The target is a DUF1877 domain-containing protein from Streptomycetaceae: MSMIGEYLRVTAAELDRAIQDPAWALDFAEEVQDAEEESELAPTEARHFSTSKTWDMLGFLLTRADFSVDVIHGEEPFAEGEDWGYGPPRYLRSERVCLAARALRATTYDQLVSGVNPADLTKADVYPLAGAYPLGWDEPGALEWGRHWYDGLTQFFEAAAAADDAMLMWLD

The starting design is a 66-residue minibinder: GKRPFKRTKKEIEFFLKLLIGLFEEFLDWYEDFIKNGNGNDKELLKDETELFILKAIYLYYVLFFY

Predicted structure:
Amino acid sequence: MSMIGEYLRVTAAELDRAIQDPAWALDFAEEVQDAEEESELAPTEARHFSTSKTWDMLGFLLTRADFSVDVIHGEEPFAEGEDWGYGPPRYLRSERVCLAARALRATTYDQLVSGVNPADLTKADVYPLAGAYPLGWDEPGALEWGRHWYDGLTQFFEAAAAADDAMLMWLD
Amino acid sequence: GKRPFKRTKKEIEFFLKLLIGLFEEFLDWYEDFIKNGNGNDKELLKDETELFILKAIYLYYVLFFY
């Protein structure tokens, strides 16, 4: 079963409601995803963003870079009684989103991958190429996979920070 | 996940780029295999061909189903 990194930017009021009403939160997230599914919105224009299957490799790279905000998994769990896919969703309040956006803007993907040994991702069991014998992260072009998604994630967080939004994050 | 995984243009493009890379690696290996006088080692050729095919199948599976 695929594991997909998903994001929804929300106002402070929407975050408070999501925490208070988990069933509403899931319905709201699904409604936004459905509404945007066939649109070709840029990350700066959308309320929903996905890293696809790159969440674990981006997490590895960001941890290696000592990021202080968890922009891959989020920080605070909520809505634990609802089925979001792989564990409960988590959130970042707007001040953490702002810190994240500044860190992402300051860190290029070239910097994240500079000096990386692809075998280290395989040793760390990074999804999806680790443990998918005979594949591994040393396949030509594998580390380039994250660039498109990292750049989109950066744009998405910058737009959210500019609007003073919070962020919901989950694995689906 | 709960939502069906949708193959976007971007995921398909990445799959094709990796598949082309796998094929180019195999061709580079094959050229060396022939040039270095190993052309009669049918078991080695079979093993490397099977490895390439297995990688291509698993790449498709991993990127779209795993």
């Amino acid at each position: 079963m695929s594991m997909i990194g998903e994001y929804l930017r929300v106002t402070a009021a929407e975050l408070d409601r999501a925490i208070q009403d988990p069933a509403w939160a899931l319905d709201f997230a699904e409604e936004v995803q459905d509404a945007e599914e066939e649109s070709e919105l840029a990350p700066t224009e959308a309320r929903h963003f996905s890293t696809s299957k790159t969440w674990d490799m981006l997490g590895f790279l960001l941890t290696r870079a000592d990021f202080s905000v968890d922009v891959i998994h989020g920080e605070e769990p909520f809505a634990e009684g609802e089925d979001w896919g792989y564990g409960p969703p988590r959130y970042l309040r707007s001040e953490r989103v702002c810190l994240a956006a500044r860190a992402l803007r300051a860190t290029t993907y070239d910097q994240l991958v500079s000096g990386v040994n692809p075998a280290d991702l395989t040793k760390a069991d990074v999804y999806p190429l680790a443990g998918a014998y005979p594949l591994g992260w040393d396949e030509p072009g594998a580390l380039e996979w994250g660039r498109h998604w990292y750049d989109g994630l950066t744009q998405f967080f910058e737009a959210a920070a500019a609007a003073d939004d919070a962020m919901l994050m989950w694995l689906d | 996940g709960k939502r069906p995984f949708k193959r976007t243009k971007k995921e398909i493009e990445f799959f094709l780029k990796l598949l082309i890379g796998l094929f180019e690696e195999f061709l580079d290996w094959y050229e060396d295999f022939i040039k270095n006088g190993n052309g009669n080692d049918k078991e080695l050729l079979k093993d490397e061909t099977e490895l390439f095919i297995l990688k291509a199948i698993y790449l498709y599976y991993v990127l779209f189903f795993y």

The binder has an N-terminal loop followed by two helices. The loop lies along an acidic patch of the target that includes Glu30, Asp34, Glu37 and Glu38. Helix 1 meets the target's Ser52 and an aromatic surface formed by Trp145, His148 and Trp149. Helix 2 covers the target loop bearing Pro128, Pro134, Leu135 and Glu139, and the binder's C-terminal backbone hydrogen-bonds to the target's Lys53 and Tyr127.

All structures here, and all verdicts on whether a mutation helps binding, are computed rather than measured. Each mutant is built on and compared with the baseline, the best design so far. Mutated residues always belong to the binder, and the partners they touch to the target.

The first mutant has tyrosine in place of Leu51, a helix 2 residue resting on the target's Pro134. Predicted affinity is about the same, and leucine stays. The tyrosine rests on the same proline, so its larger ring apparently adds little.

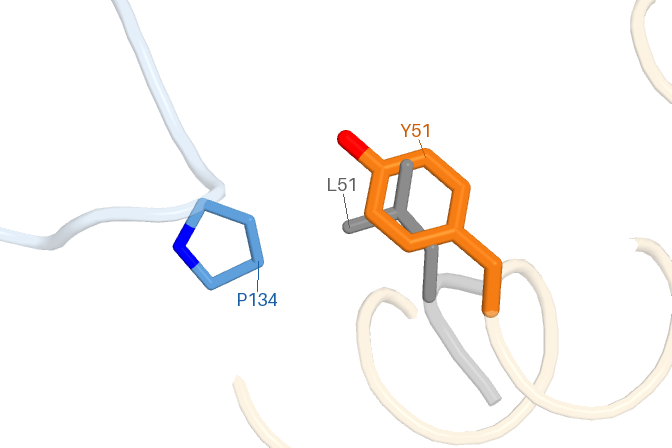
Tyrosine in place of Leu51 beside target Pro134, with the old side chain gray, the new one orange and target residues blue. In every panel, a dashed line is a polar contact in that particular model; the text follows the consensus of the predictions, so the two can differ.

Next comes asparagine in place of Arg3, a loop residue that lies against Gln33 and forms salt bridges with Asp34 and Glu37. Predicted affinity decreases, so arginine is retained. Asparagine finds no steady partner, and the binder's Gly1 and Lys2 lose contacts with Tyr86 and Asp83. A long, positive side chain probably helps tether this loop to the acidic patch.

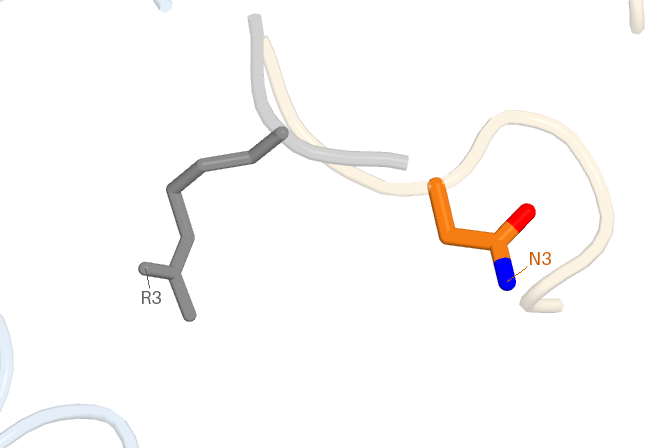
Asparagine in place of Arg3, with the old binder laid onto the new pose.

In helix 1, methionine goes in place of Leu18, which touches Gly141. The modelled interface improves, and this mutant becomes the baseline. Methionine settles against Ala142, although the binder's Lys6 loses its salt bridge to Glu38. A flexible, unbranched chain may fit the surface around these small residues better than leucine does.

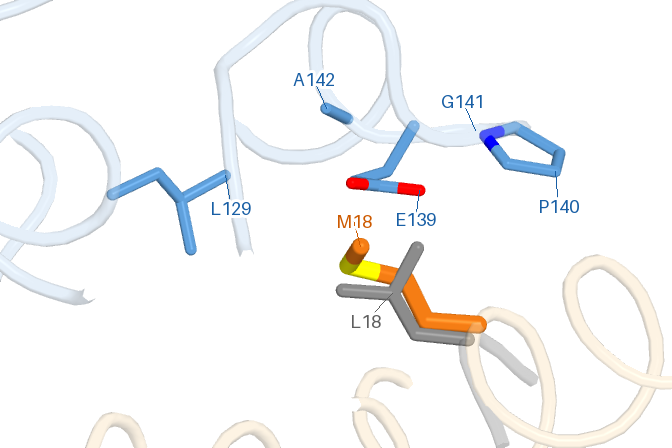
Methionine in place of Leu18, near target Pro140, Gly141 and Ala142.

The binder's Glu11 hydrogen-bonds to Ser52 and leans on Trp149. With arginine in place of Glu11, the design ranks far worse and is set aside. No reliable bound arrangement emerges, so there are no new contacts to inspect. Arginine is longer, oppositely charged and unable to accept hydrogen bonds as a carboxylate does, and any of these differences could matter.

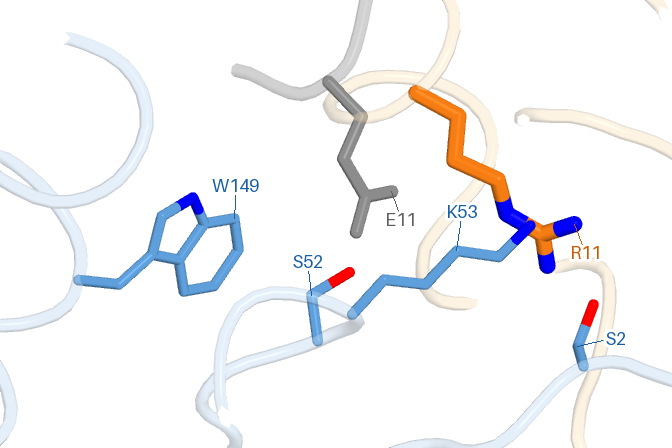
Arginine in place of Glu11, with target Ser52, Lys53 and Trp149.

Now take isoleucine in place of Lys55, which runs across Pro134 and Leu135 and forms a salt bridge with Glu139. Predicted affinity decreases sharply, and lysine stays. Isoleucine only grazes Pro134 and Leu135, the salt bridge is gone, and the binder's Met18 and Leu51 lose their packing. Lysine seems to do double duty, covering nonpolar surface with its methylene groups while its tip pairs with the acid.

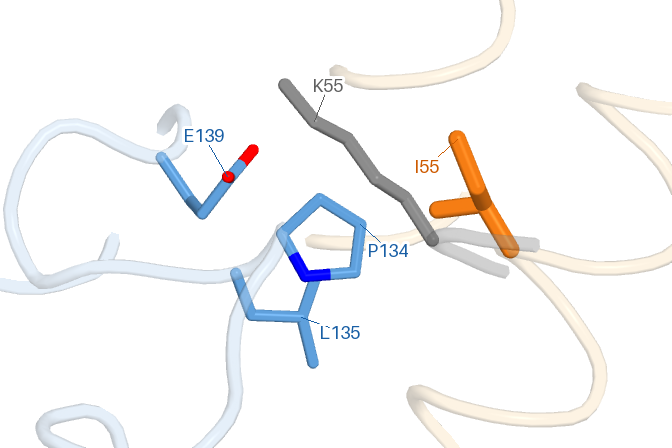
Isoleucine in place of Lys55, near target Pro134, Leu135 and Glu139.

A double mutant carries valine in place of Tyr58 and lysine in place of Leu59. The tyrosine covers Tyr133, Pro134 and Leu135, while the leucine just brushes Leu135. The modelled interface deteriorates, and neither mutation is kept. Val58 trades Tyr133 for Ala132, Lys59 contacts Leu135 and pairs with Glu139, and the binder's Val62 loses touch with Leu135. The two effects cannot be separated, but a new salt bridge evidently guarantees no gain.

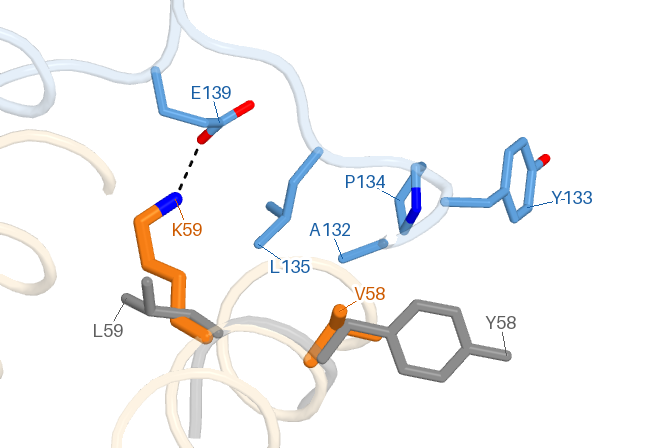
Valine in place of Tyr58 and lysine in place of Leu59, with target Ala132 to Leu135 and Glu139.

Consider phenylalanine in place of Leu63, whose side chain meets Trp145 and whose backbone hydrogen-bonds to Lys53. Predicted affinity increases, and Phe63 joins Met18 in the baseline. The ring lies against Trp145, though the backbone hydrogen bond drops out. Elsewhere on the binder, Met18 gains contact with Gly141 and Leu59 with Leu135, while Lys6 regains Glu38. A broader, aromatic surface against the tryptophan is a plausible reason.

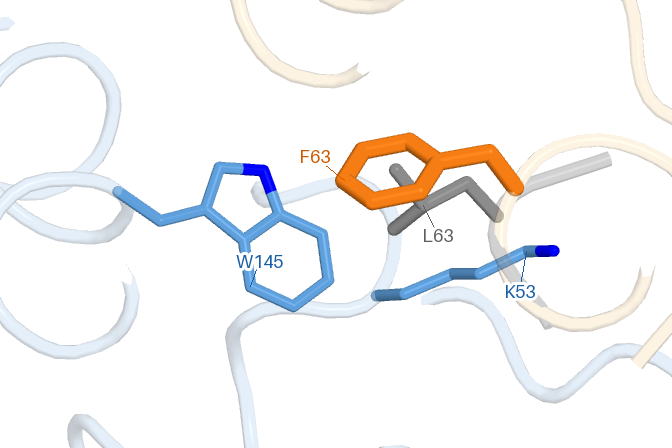
Phenylalanine in place of Leu63, beside target Lys53 and Trp145.

Back in the N-terminal loop, leucine goes in place of Phe5, which sits against Ile4 and Lys53. The mutant ranks about level with the baseline and is not adopted. Leucine keeps only the Ile4 contact, suggesting that the ring's contact with Lys53 contributes little.

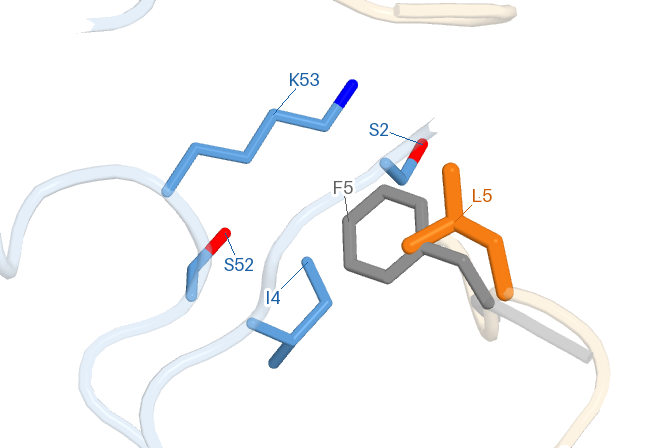
Leucine in place of Phe5, near target Ile4 and Lys53.

Another mutant combines valine in place of Leu51 with phenylalanine in place of Leu59. These leucines touch Pro134 and Leu135, respectively. It ranks worse, so both remain. Val51 has no steady contact, whereas Phe59 still meets Leu135, and the binder's C-terminal backbone gains hydrogen bonds. Valine may be too short to reach the proline, or phenylalanine may fit awkwardly.

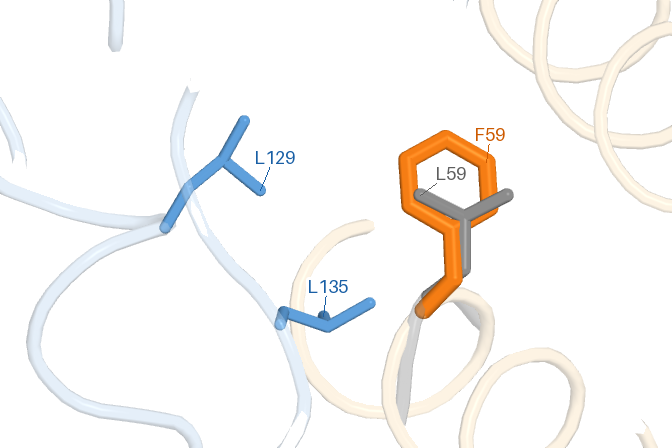
Phenylalanine in place of Leu59, with target Leu129 and Leu135.

Asparagine in place of Phe5 puts a small polar group where the ring meets Ile4 and Lys53. Predicted affinity is essentially unchanged, and the baseline stands. Asparagine only skims Ser2, Ile4 and Lys53, while the binder's Lys2 and Phe63 pick up hydrogen bonds. Together with the leucine result, this suggests that position 5 is tolerant.

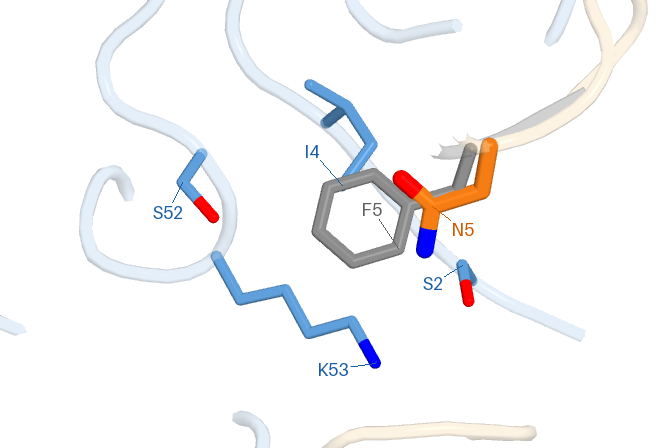
Asparagine in place of Phe5, near target Ser2, Ile4 and Lys53.

Aspartate in place of Glu11 shortens the side chain that contacts Ser52 and Trp149 by one methylene. The modelled interface improves, and Asp11 is carried forward. The hydrogen bond to Ser52 persists, though packing against Trp149 is absent in this model. The contacts alone do not explain the gain, but a shorter acid might make the same bond with less strain.

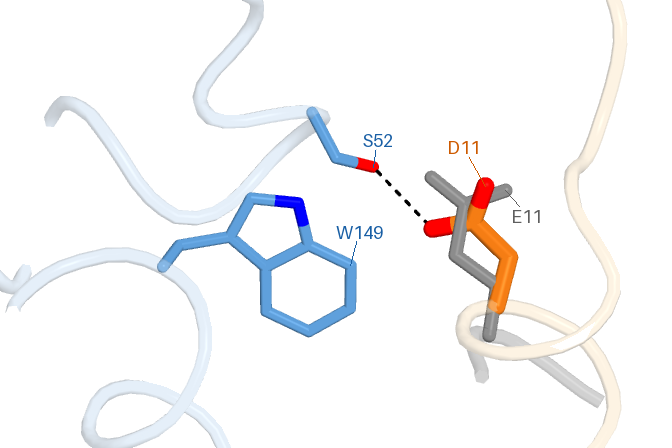
Aspartate in place of Glu11, beside target Ser52 and Trp149.

The binder's Glu25 rests on Pro140, close to the like charge of the target's Glu139. With glutamine in place of Glu25, the ranking hardly moves, and glutamate stays. Glutamine preserves the proline contact and removes the charge, while the binder's Lys2 gains a salt bridge with Glu30. Any repulsion was probably mild, perhaps screened by solvent.

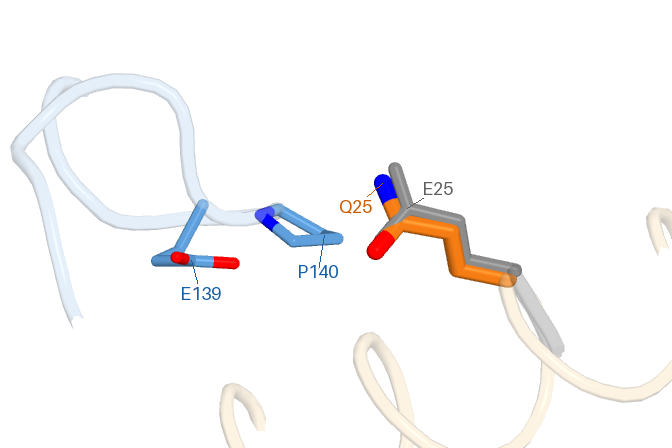
Glutamine in place of Glu25, with target Glu139 and Pro140.

Two aromatic rings are removed together by valine in place of Phe14 and threonine in place of Tyr58. Phe14 contacts Trp145, His148 and Trp149, and Tyr58 spans Ala132 to Leu135. Predicted affinity increases, and both mutations enter the baseline. Val14 keeps the tryptophans, Thr58 keeps Ala132, Pro134 and Leu135, and the binder's Gly1 and Arg3 gain backbone hydrogen bonds. Smaller side chains may let the helices seat more comfortably, but neither mutation can be credited alone, and the similarly sized Val58 belonged to a mutant that ranked worse.

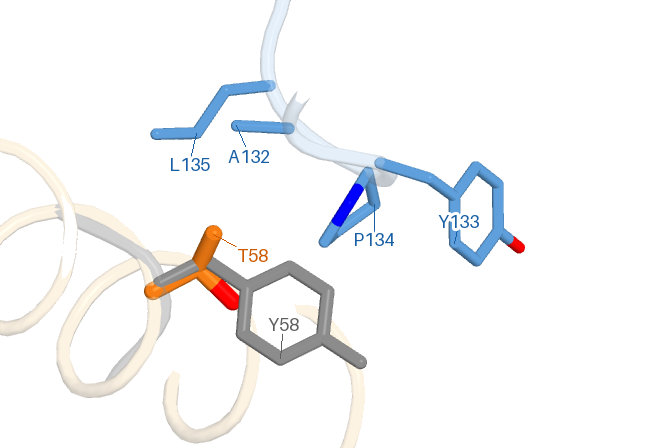
Threonine in place of Tyr58, near target Ala132, Tyr133, Pro134 and Leu135.

Next are lysine in place of Leu22 and glycine in place of Val62. Leu22 lightly touches Glu139 and Pro140, while Val62 sits on Pro128 and hydrogen-bonds through its backbone to Lys53. The modelled interface deteriorates severely, and the pair is discarded. The binder cannot be placed on the target with confidence. Glycine may remove useful packing and destabilize the helix, although the lysine could also be responsible.

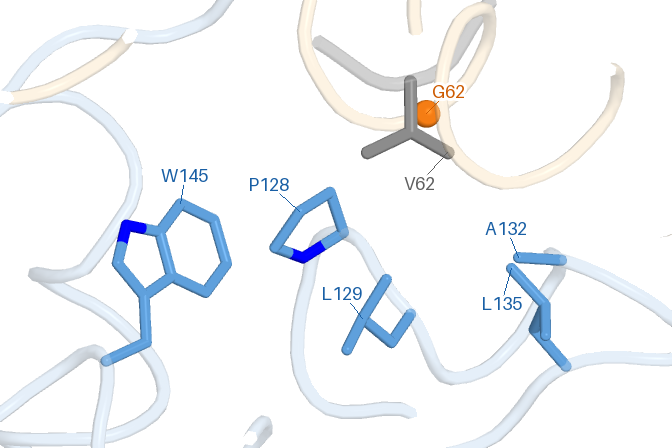
Glycine in place of Val62, with target Pro128, Leu129, Leu135 and Trp145.

Isoleucine in place of Thr8 is paired with valine in place of Leu22. The threonine has no steady partner, and the leucine only brushes Glu139 and Pro140. This mutant ranks worse, leaving the baseline unchanged. Ile8 likewise finds no partner and Val22 makes the same faint contacts, so the mutated sites offer no explanation. The loop may shift, since the binder's first three residues lose contacts while its Arg7 gains Ser52 and Trp149.

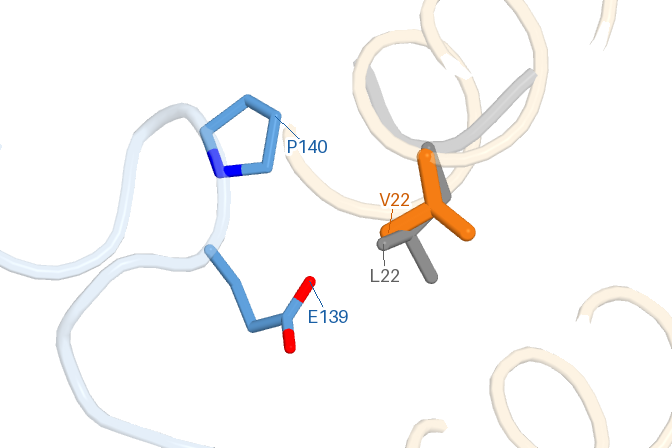
Valine in place of Leu22, near target Glu139 and Pro140.

Glutamine in place of Glu25 returns on the current baseline, where the glutamate still lies on Pro140 near Glu139. Predicted affinity holds about steady, and the mutation is not kept. Glutamine again retains the proline contact, supporting the view that this charge matters little.

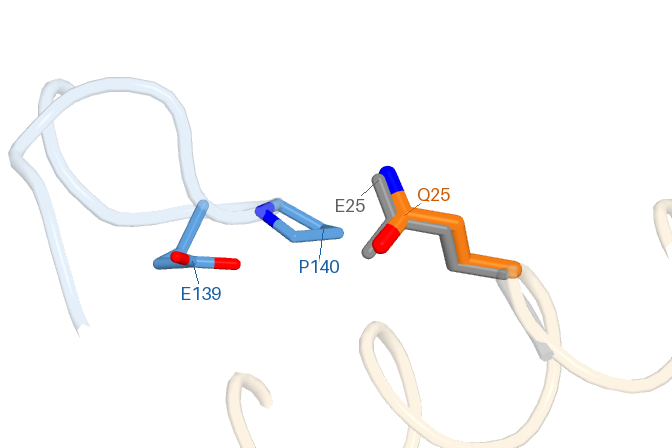
Glutamine in place of Glu25, beside target Glu139 and Pro140.

The best design overall carries Asp11, Val14, Met18, Thr58 and Phe63. It ranks far better than the start, and its interface is predicted with confidence.

Its sequence is: GKRPFKRTKKDIEVFLKMLIGLFEEFLDWYEDFIKNGNGNDKELLKDETELFILKAITLYYVFFFY

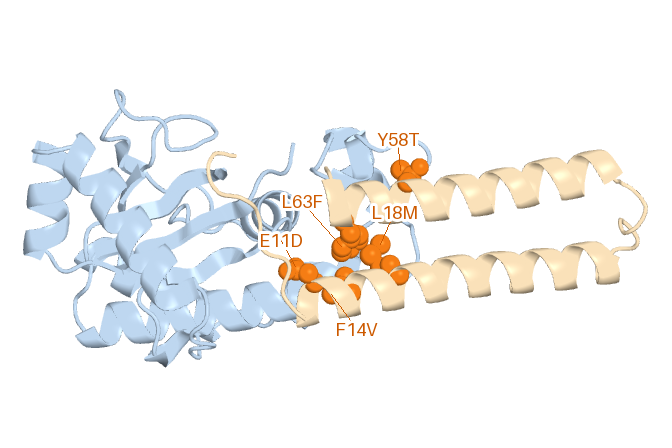
The final complex, with the target pale blue, the binder pale orange and side chains that differ from the start as orange spheres.

The predictions favor a binder with well-placed charges. These are arginine at position 3 for the acidic patch, a short acid at 11 for Ser52, and lysine at 55 to cross Leu135 and reach Glu139. For nonpolar packing they favor methionine at 18 over Gly141 and Ala142, and phenylalanine at 63 against Trp145. Valine at 14 and threonine at 58 are favored as a pair. Keeping leucines at 22, 51 and 59 and valine at 62 looks prudent, though that evidence comes from double mutants and position 51 also accepts tyrosine.

Binder positions 5 and 25 tolerate the substitutions tried. The changes to avoid, by these predictions, are a short neutral residue at 3, arginine at 11, a branched hydrophobic residue at 55, and glycine at 62 combined with lysine at 22.